Antibody substitutions at a helical surface of NapA

A tryptophan, set between a hydrophobic patch and a cluster of basic side chains, marked the binding site on neutrophil activating factor NapA (bacterioferritin) from Mycoplasmatota. The binder was an antibody Fv, numbered sequentially along each chain. All structures and effects described here were computed predictions, and none was tested experimentally.

Target sequence: MKNLKVLEASFATLALKVKNLHWNVSEEFFTLHKQLDKLYDDVNEFTDKYAEKLVILDHLALGSFEEMKEFSLIKEVKSKWFNAKEVKESVVNDLTLIIDYVLAHRDEEETCLIDPLYDETLEKLLFWRWNFKKA

Starting design: VH: QVQLQESGAGLVKPSETLSLTCGVAGGRIRFFELSWIRQPPGKGLEWIGEIVGKSLTNYNPSLKSRVTISVDTSKSQFSLKLSSVTAADTAVYYCAREVFIGPGLSSELYWGQGTLVTVSS VL: DIQMTQSPSILSASVGDRVTITCRASQSIGNNLAWYQQKPGKAPTLVIYDASNLASGVPSRFSGTESGTEFTLTISSLQPDDFATYYCQQNDGSLITFGQGTKLEIK

Here is the predicted structure of the unmutated complex.
């Protein structure tokens, strides 16, 4: 169950980070502002999906900022003006951390209840990484 | 370590379609970023295009009107089709996988062995 | 499109020589440049990534530097195994672009 807590917390932390980038991007604003908003929607949805998977498996979901900080793979960033390159690199790096984590744990024993969610995660995050690399 | 192996006909007639397949071992192809790259004899490397996952494609603009890249996840294969070929399309064709290796946008290509395709009457 | 201009096209050198190969990008690509080595009949293999980092298993005689849009591959003391064709490659954006190549030949 640790993997699910790590992923819930990582998506929750990334959701706020993506909003920070969305609000404070200073270059290519119209494009990146819109794309970051769409990314937030998917990231926020995955937060909920991993939280609900924990509950379905008879565990508490994480529900506090302290817990998100404790378990997250994603490192927060202070608000500042972000240029386009900083945004793209930050997003690609964070998505890669989550992708690599899921790939490392997908093939562990007895993941039949989790594998569909892992696969959905990988497909969506591959799309977003590809999208932001090209922007 | 991911292993890639190109296969297909080594001889294609002018105006026909060049068709190649790349077998991918060592992972789940639906989660890979995969490319075709070619090299005419004695010349440099030319990127043809990529596919990410099942269907996200991006093609070299100079070839885009003639190129299709696709994935067959059940066979762990992806393919290249290049229509309306001429002698200028004679090249060694490589499949490759892109793997992110560092912070930011850093990545590495893992290459197949390459296969020569000759376009001739 | 980002164009990569590589020079020289052919470089003749002897074992033990120090050689440099240069690649210039048509616009800023940051450090998103790799160097590949290709021997006849073989696929290219990675030498340098992120402009200056050695790939795994690559001898320390190889080094890379960047200055603005100009990138340099240096081999400090050529060995017989180093005679090959070298390509720079950028991947900053929607396309992958290679330089024209430099054939490093034995003198």
């Amino acid at each position: 169950m640790k993997n699910l807590k790590v992923l819930e917390a990582s998506f929750a932390t990334l959701a706020l980070k993506v909003k920070n980038l969305h609000w404070n991007v200073s270059e290519e604003f119209f494009t990146l502002h819109k794309q970051l908003d769409k990314l937030y929607d998917d990231v926020n949805e995955f937060t909920d999906k991993y939280a609900e998977k924990l509950v379905i498996l008879d565990h508490l979901a994480l529900g506090s900022f302290e817990e998100m900080k404790e378990f997250s793979l994603i490192k927060e960033v202070k608000s500042k003006w972000f240029n386009a390159k900083e945004v793209k690199e930050s997003v690609v790096n964070d998505l890669t951390l989550i992708i690599d984590y899921v790939l490392a744990h997908r093939d562990e024993e007895e993941t039949c209840l989790i594998d569909p969610l892992y696969d959905e995660t990988l497909e969506k995050l591959l799309f977003w990484r590809w999208n932001f690399k090209k922007a | 370590q991911v292993q890639l192996q190109e296969s297909g006909a080594g001889l294609v007639k002018p105006s026909e379609t060049l068709s190649l397949t790349c077998g991918v071992a060592g992972g789940r192809i639906r989660f890979f970023e995969l490319s075709w790259i070619r090299q005419p004899p004695g010349k440099g490397l030319e990127w043809i295009g990529e596919i990410v996952g099942k269907s996200l494609t991006n093609y070299n603009p100079s070839l885009k009107s003639r190129v299709t890249i696709s994935v067959d996840t059940s066979k762990s294969q992806f393919s290249l089709k290049l229509s309306s070929v001429t002698a200028a399309d004679t090249a060694v064709y490589y499949c490759a996988r892109e793997v992110f290796i560092g912070p930011g946008l850093s990545s590495e290509l893992y290459w197949g062995q390459g296969t020569l395709v000759t376009v001739s009457s | 499109d980002i164009q990569m201009t590589q020079s020289p096209s052919i470089l003749s050198a002897s074992v033990g020589d120090r050689v440099t190969i240069t690649c210039r990008a048509s616009q800023s690509i940051g450090n998103n440049l790799a160097w590949y080595q290709q021997k006849p009949g073989k696929a290219p293999t990675l030498v340098i990534y992120d402009a200056s980092n050695l790939a795994s298993g690559v001898p320390s005689r190889f080094s890379g530097t960047e200055s603005g849009t100009e990138f340099t591959l240096t081999i400090s003391s050529l060995q017989p195994d180093d005679f090959a064709t070298y390509y720079c490659q950028q991947n900053d954006g929607s396309l992958i672009t290679f330089g024209q190549g430099t054939k490093l030949e034995i003198k």

Initially, heavy-chain Val52 and Leu56 lay against target Trp130, and heavy-chain Phe31 covered target Leu122 and Leu126. Heavy-chain Arg28 and Arg30 paired with acidic target residues, while heavy-chain Glu33 and Glu98 paired with target Arg129 and Lys133. Each round was compared with the parent, the best design at that point.

In round 1, heavy-chain R28E and F31R were predicted to strongly disfavor complex formation. In the parent, Arg28 formed a salt bridge with target Asp107, and Phe31 packed against target Asp119, Leu122, Glu123 and Leu126. The variant could not be placed reliably, but reversing one charge and putting another against leucines plausibly disrupted both sites.

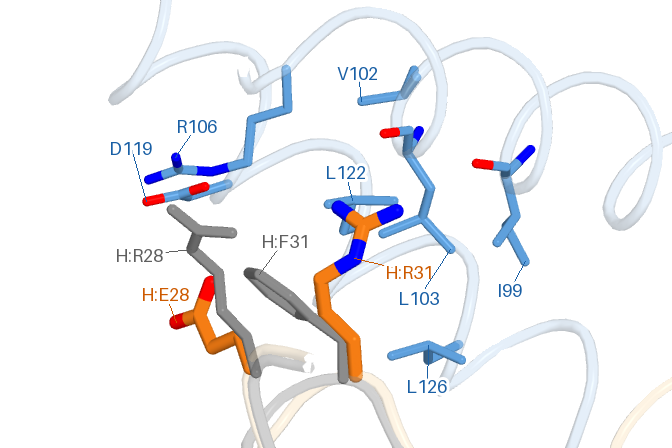
Heavy-chain R28E and F31R overlaid on the parent pose near target Arg106, Leu122 and Leu126, with old side chains gray, new ones orange and target residues blue. Each close-up shows one of several predicted models, with close polar atoms joined by dashes; the text follows the consensus of the predictions, so the two can differ.

Round 2, heavy-chain R28W and G104V, left the parent as much the better predicted binder. No dependable pose emerged. Tryptophan could not preserve the salt bridge to target Asp107, and valine may have strained CDR-H3 where glycine had skimmed target Glu89, Val92 and Asn93.

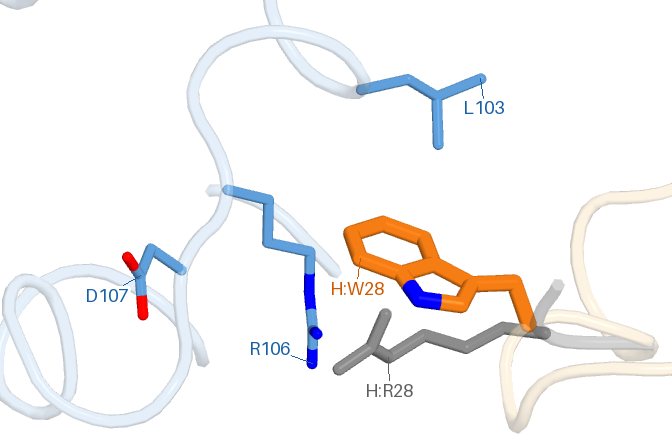
Heavy-chain R28W near target Leu103, Arg106 and Asp107.

With heavy-chain F31N and light-chain S94T in round 3, predicted binding was far worse than the parent's. The binding geometry was uncertain. A small, polar asparagine probably covered the target leucines poorly, although disturbing the contact between Ser94 and target Lys134 may also have mattered.

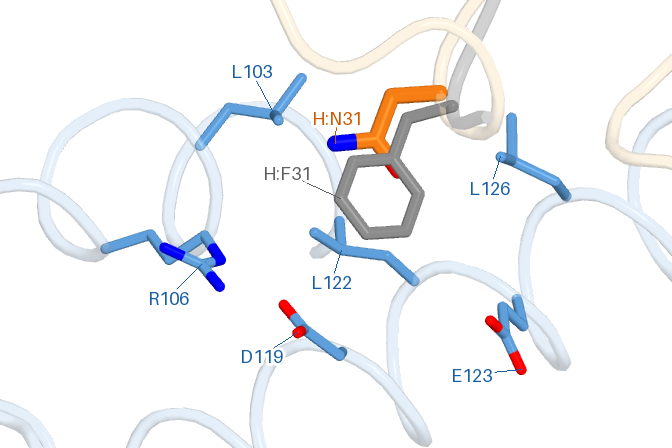
Heavy-chain F31N overlaid on the parent pose near target Asp119, Leu122, Glu123 and Leu126.

In round 4, heavy-chain G104Y and light-chain G93P appeared to greatly disfavor the modelled complex. Tyr104 only grazed target Asn93, and Pro93, like the glycine before it, only grazed target Lys133. These contacts explained little, but both loops may have needed glycine's backbone freedom.

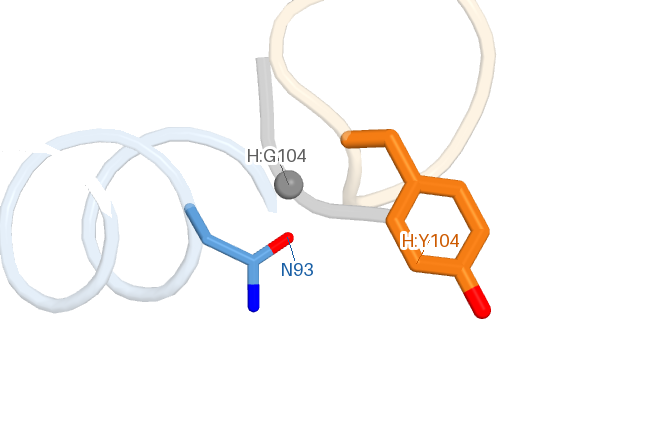
Heavy-chain G104Y near target Asn93, with the parent overlaid on the variant pose.

Heavy-chain G104R and light-chain D92W, in round 5, left the parent far ahead in predicted binding. Both original residues made only marginal contact, Asp92 with target Lys85, and the variant had no reliable pose. Added bulk or a more positive charge near a basic surface could have been responsible.

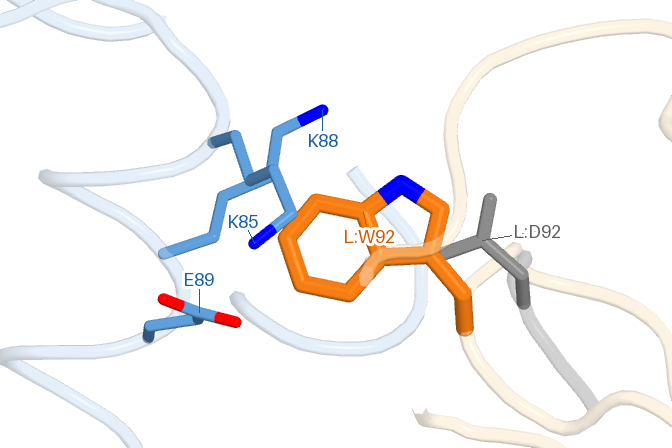
Light-chain D92W near target Lys85, Lys88 and Glu89.

For heavy-chain N58A and light-chain N32Y in round 6, binding was predicted to be better than the parent's, and both were carried forward. Whereas Asn32 had scarcely reached target Lys85, the longer tyrosine packed against target Glu89 and hydrogen-bonded to it. Ala58 gave up a faint contact with target Trp130. Target Lys134 gained a salt bridge with heavy-chain Glu50 and a backbone hydrogen bond with light-chain Ser94, perhaps because alanine made room. Either substitution could have driven the gain.

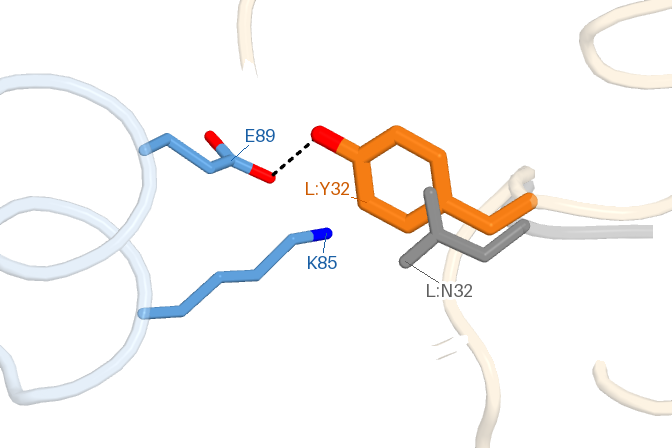
Light-chain N32Y near target Lys85 and Glu89.

Relative to this new parent, heavy-chain F100H and P103N in round 7 were predicted to favor complex formation, and both were kept. Phe100 had rested against target Val92, Arg129 and Lys133. Histidine retained the two basic partners and added hydrogen bonds to both, suggesting that a polar ring suited them. Asn103, like proline, only brushed target Asn93, although it may have contributed through loop shape.

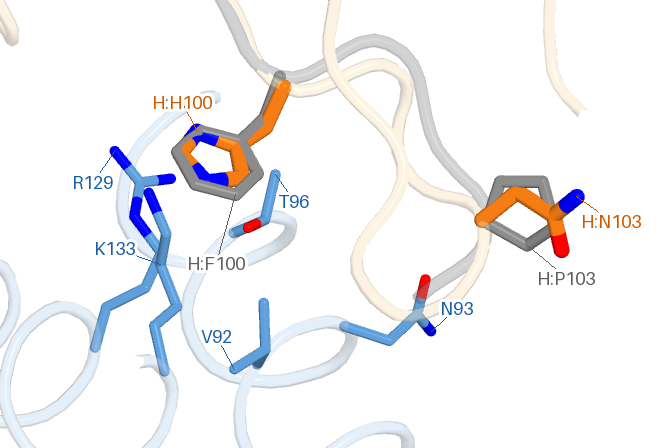
Heavy-chain F100H and P103N near target Val92, Asn93, Arg129 and Lys133.

Round 8, heavy-chain F31Y and G53L, roughly matched the parent as a predicted binder and was not adopted. Tyr31 kept the ring's packing and added a hydrogen bond to target Asp119. Leu53 reached target Glu123, Leu126 and Phe127, where glycine had made no steady contact. Loss of the hydrogen bond between heavy-chain Glu50 and target Trp130 may have offset these additions.

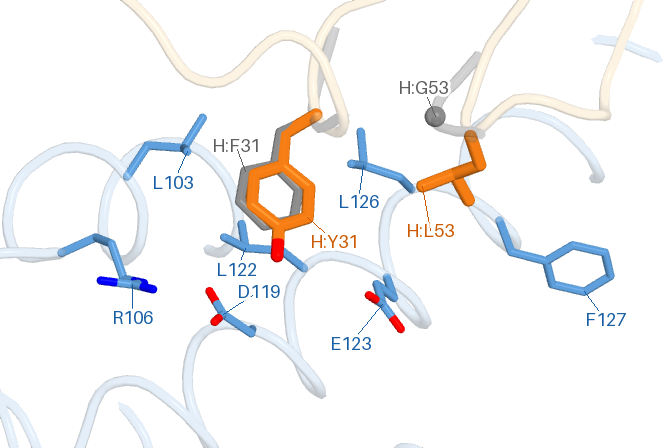
Heavy-chain F31Y and G53L near target Asp119, Glu123, Leu126 and Phe127.

With heavy-chain F31Y and light-chain G30Y in round 9, expected binding was worse than the parent's. Tyr31 again bonded to target Asp119, and Tyr30 packed against target Lys85, which glycine had hardly touched. However, heavy-chain Glu50 lost its bond to target Trp130 and heavy-chain Leu105 left target Glu89, suggesting that local gains came at the expense of overall fit.

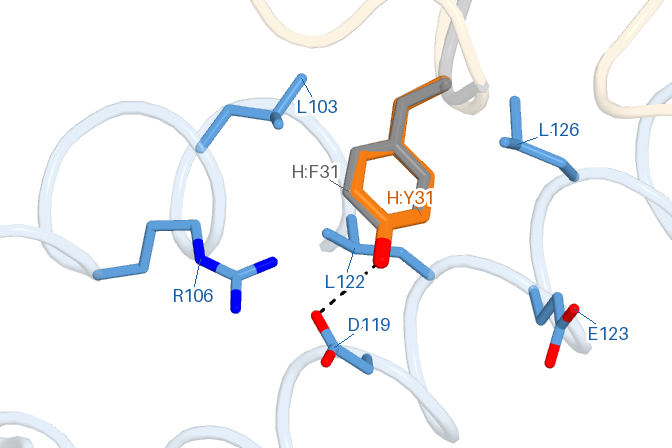
Heavy-chain F31Y near target Leu103, Asp119, Leu122 and Leu126.

In round 10, heavy-chain G53L and H100F seemed to leave predicted complex formation about unchanged, and the parent was retained. Leu53 repeated its added packing. Phe100 exchanged histidine's hydrogen bonds for contact with target Val92 and Thr96, while heavy-chain Glu33 lost its salt bridge to target Lys133. Extra packing may have balanced the polar losses.

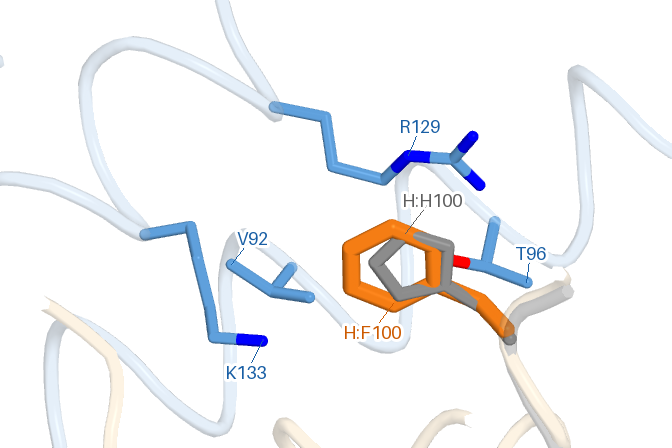
Heavy-chain H100F near target Val92, Thr96, Arg129 and Lys133.

Round 11, heavy-chain L34W and H100F, left the parent the better predicted binder. Neither residue at position 34 steadily contacted the target, so tryptophan may have acted by reshaping CDR-H1. The histidine hydrogen bonds disappeared, as did contacts from heavy-chain Phe31, heavy-chain Glu33 and light-chain Gly93 to target Leu126, Lys133 and Lys134, respectively. New contacts with target Leu103 and Lys133 apparently did not compensate.

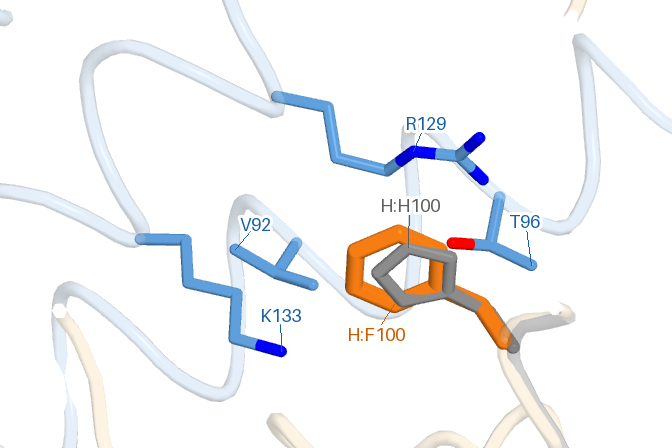
Heavy-chain H100F beside target Val92, Thr96, Arg129 and Lys133.

For heavy-chain H100F and light-chain D92K in round 12, computed binding fell far below the parent's. The histidine hydrogen bonds, the heavy-chain Glu33 bridge to target Lys133 and the light-chain Gly93 bond to target Lys134 were again lost. Position 92 made no steady contact before or after, so longer-range repulsion from target lysines was a possible cause of the larger drop.

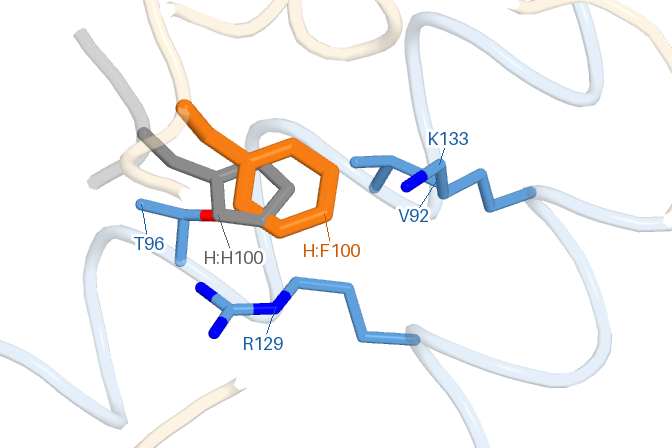
Heavy-chain H100F with target Val92, Thr96, Arg129 and Lys133.

In round 13, heavy-chain G102L and light-chain G93E were predicted to disfavor complex formation. Leu102 turned a glancing contact into packing against target Thr96 and Leu97, and other contacts appeared, including a salt bridge from light-chain Asp92 to target Lys85. These gains were perhaps outweighed by two lost hydrogen bonds, from Gly93 to target Lys134 and from heavy-chain Glu50 to target Trp130.

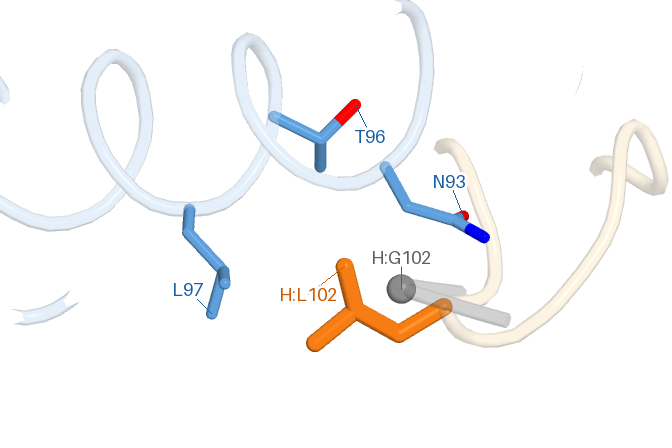
Heavy-chain G102L near target Asn93, Thr96 and Leu97.

After heavy-chain L105K and light-chain G93E in round 14, the parent remained the better modelled binder. Lys105 kept leucine's contact with target Val92 but lost that with Glu89, forming no salt bridge despite its opposite charge. Glu93 again lacked the backbone hydrogen bond to target Lys134, consistent with a preference for glycine.

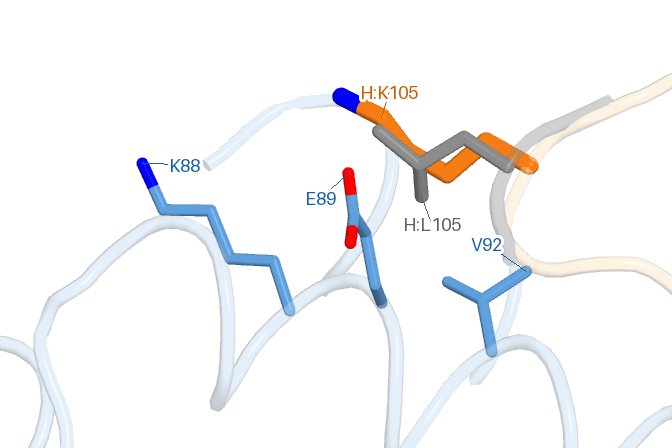
Heavy-chain L105K near target Lys88, Glu89 and Val92.

In round 15, heavy-chain E98K and light-chain Y32I were predicted to sharply disfavor complex formation. Neither new residue held a steady contact, which removed the Glu98 salt bridge to target Lys133 and the tyrosine's hold on target Glu89. Heavy-chain Glu33 also lost target Lys133, and heavy-chain Glu50 lost target Trp130 and Lys134, suggesting that the charge reversal unsettled the wider polar network. A new backbone hydrogen bond from heavy-chain Leu105 to target Lys133 did not rescue it.

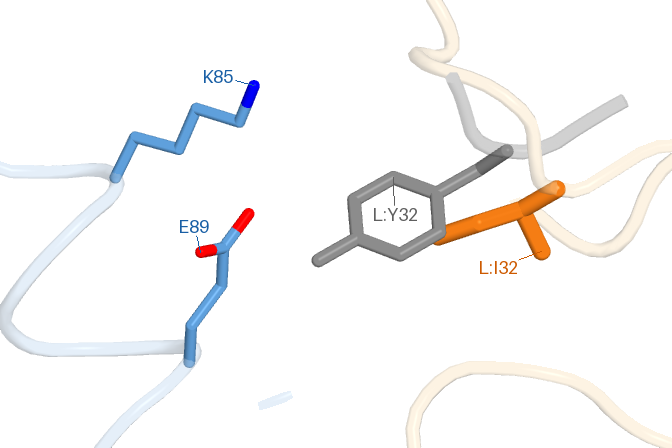
Light-chain Y32I near target Lys85 and Glu89.

The best design came from round 7 and carried heavy-chain N58A, F100H and P103N with light-chain N32Y. Its interface was confidently modelled, and its predicted binding was far better than that of the starting design.

Final design: VH: QVQLQESGAGLVKPSETLSLTCGVAGGRIRFFELSWIRQPPGKGLEWIGEIVGKSLTAYNPSLKSRVTISVDTSKSQFSLKLSSVTAADTAVYYCAREVHIGNGLSSELYWGQGTLVTVSS VL: DIQMTQSPSILSASVGDRVTITCRASQSIGNYLAWYQQKPGKAPTLVIYDASNLASGVPSRFSGTESGTEFTLTISSLQPDDFATYYCQQNDGSLITFGQGTKLEIK

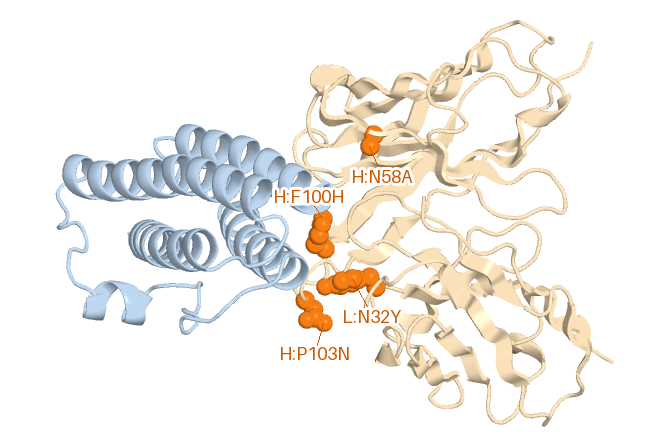
The final complex, with the target pale blue, the binder pale orange and side chains that differ from the start as orange spheres.

Overall, the predictions favored hydrophobic cover for the target's leucine patch, Phe127 and Trp130, supplied by an aromatic ring at heavy-chain position 31 together with Val52 and Leu56. They favored complementary charges on either side: heavy-chain Arg28 and Arg30 facing target Asp107 and Asp119, and heavy-chain Glu33, Glu50 and Glu98 facing target Arg129, Lys133 and Lys134, supported by a ring, probably best a polar one, at heavy-chain position 100. Target Glu89 was well served by the hydrogen-bonding ring of light-chain Tyr32 and the aliphatic heavy-chain Leu105. Although paired substitutions left individual effects uncertain, the predictions argued against adding positive charge near the target lysines, replacing heavy-chain Gly104 or light-chain Gly93, and gaining peripheral packing at the cost of established polar contacts.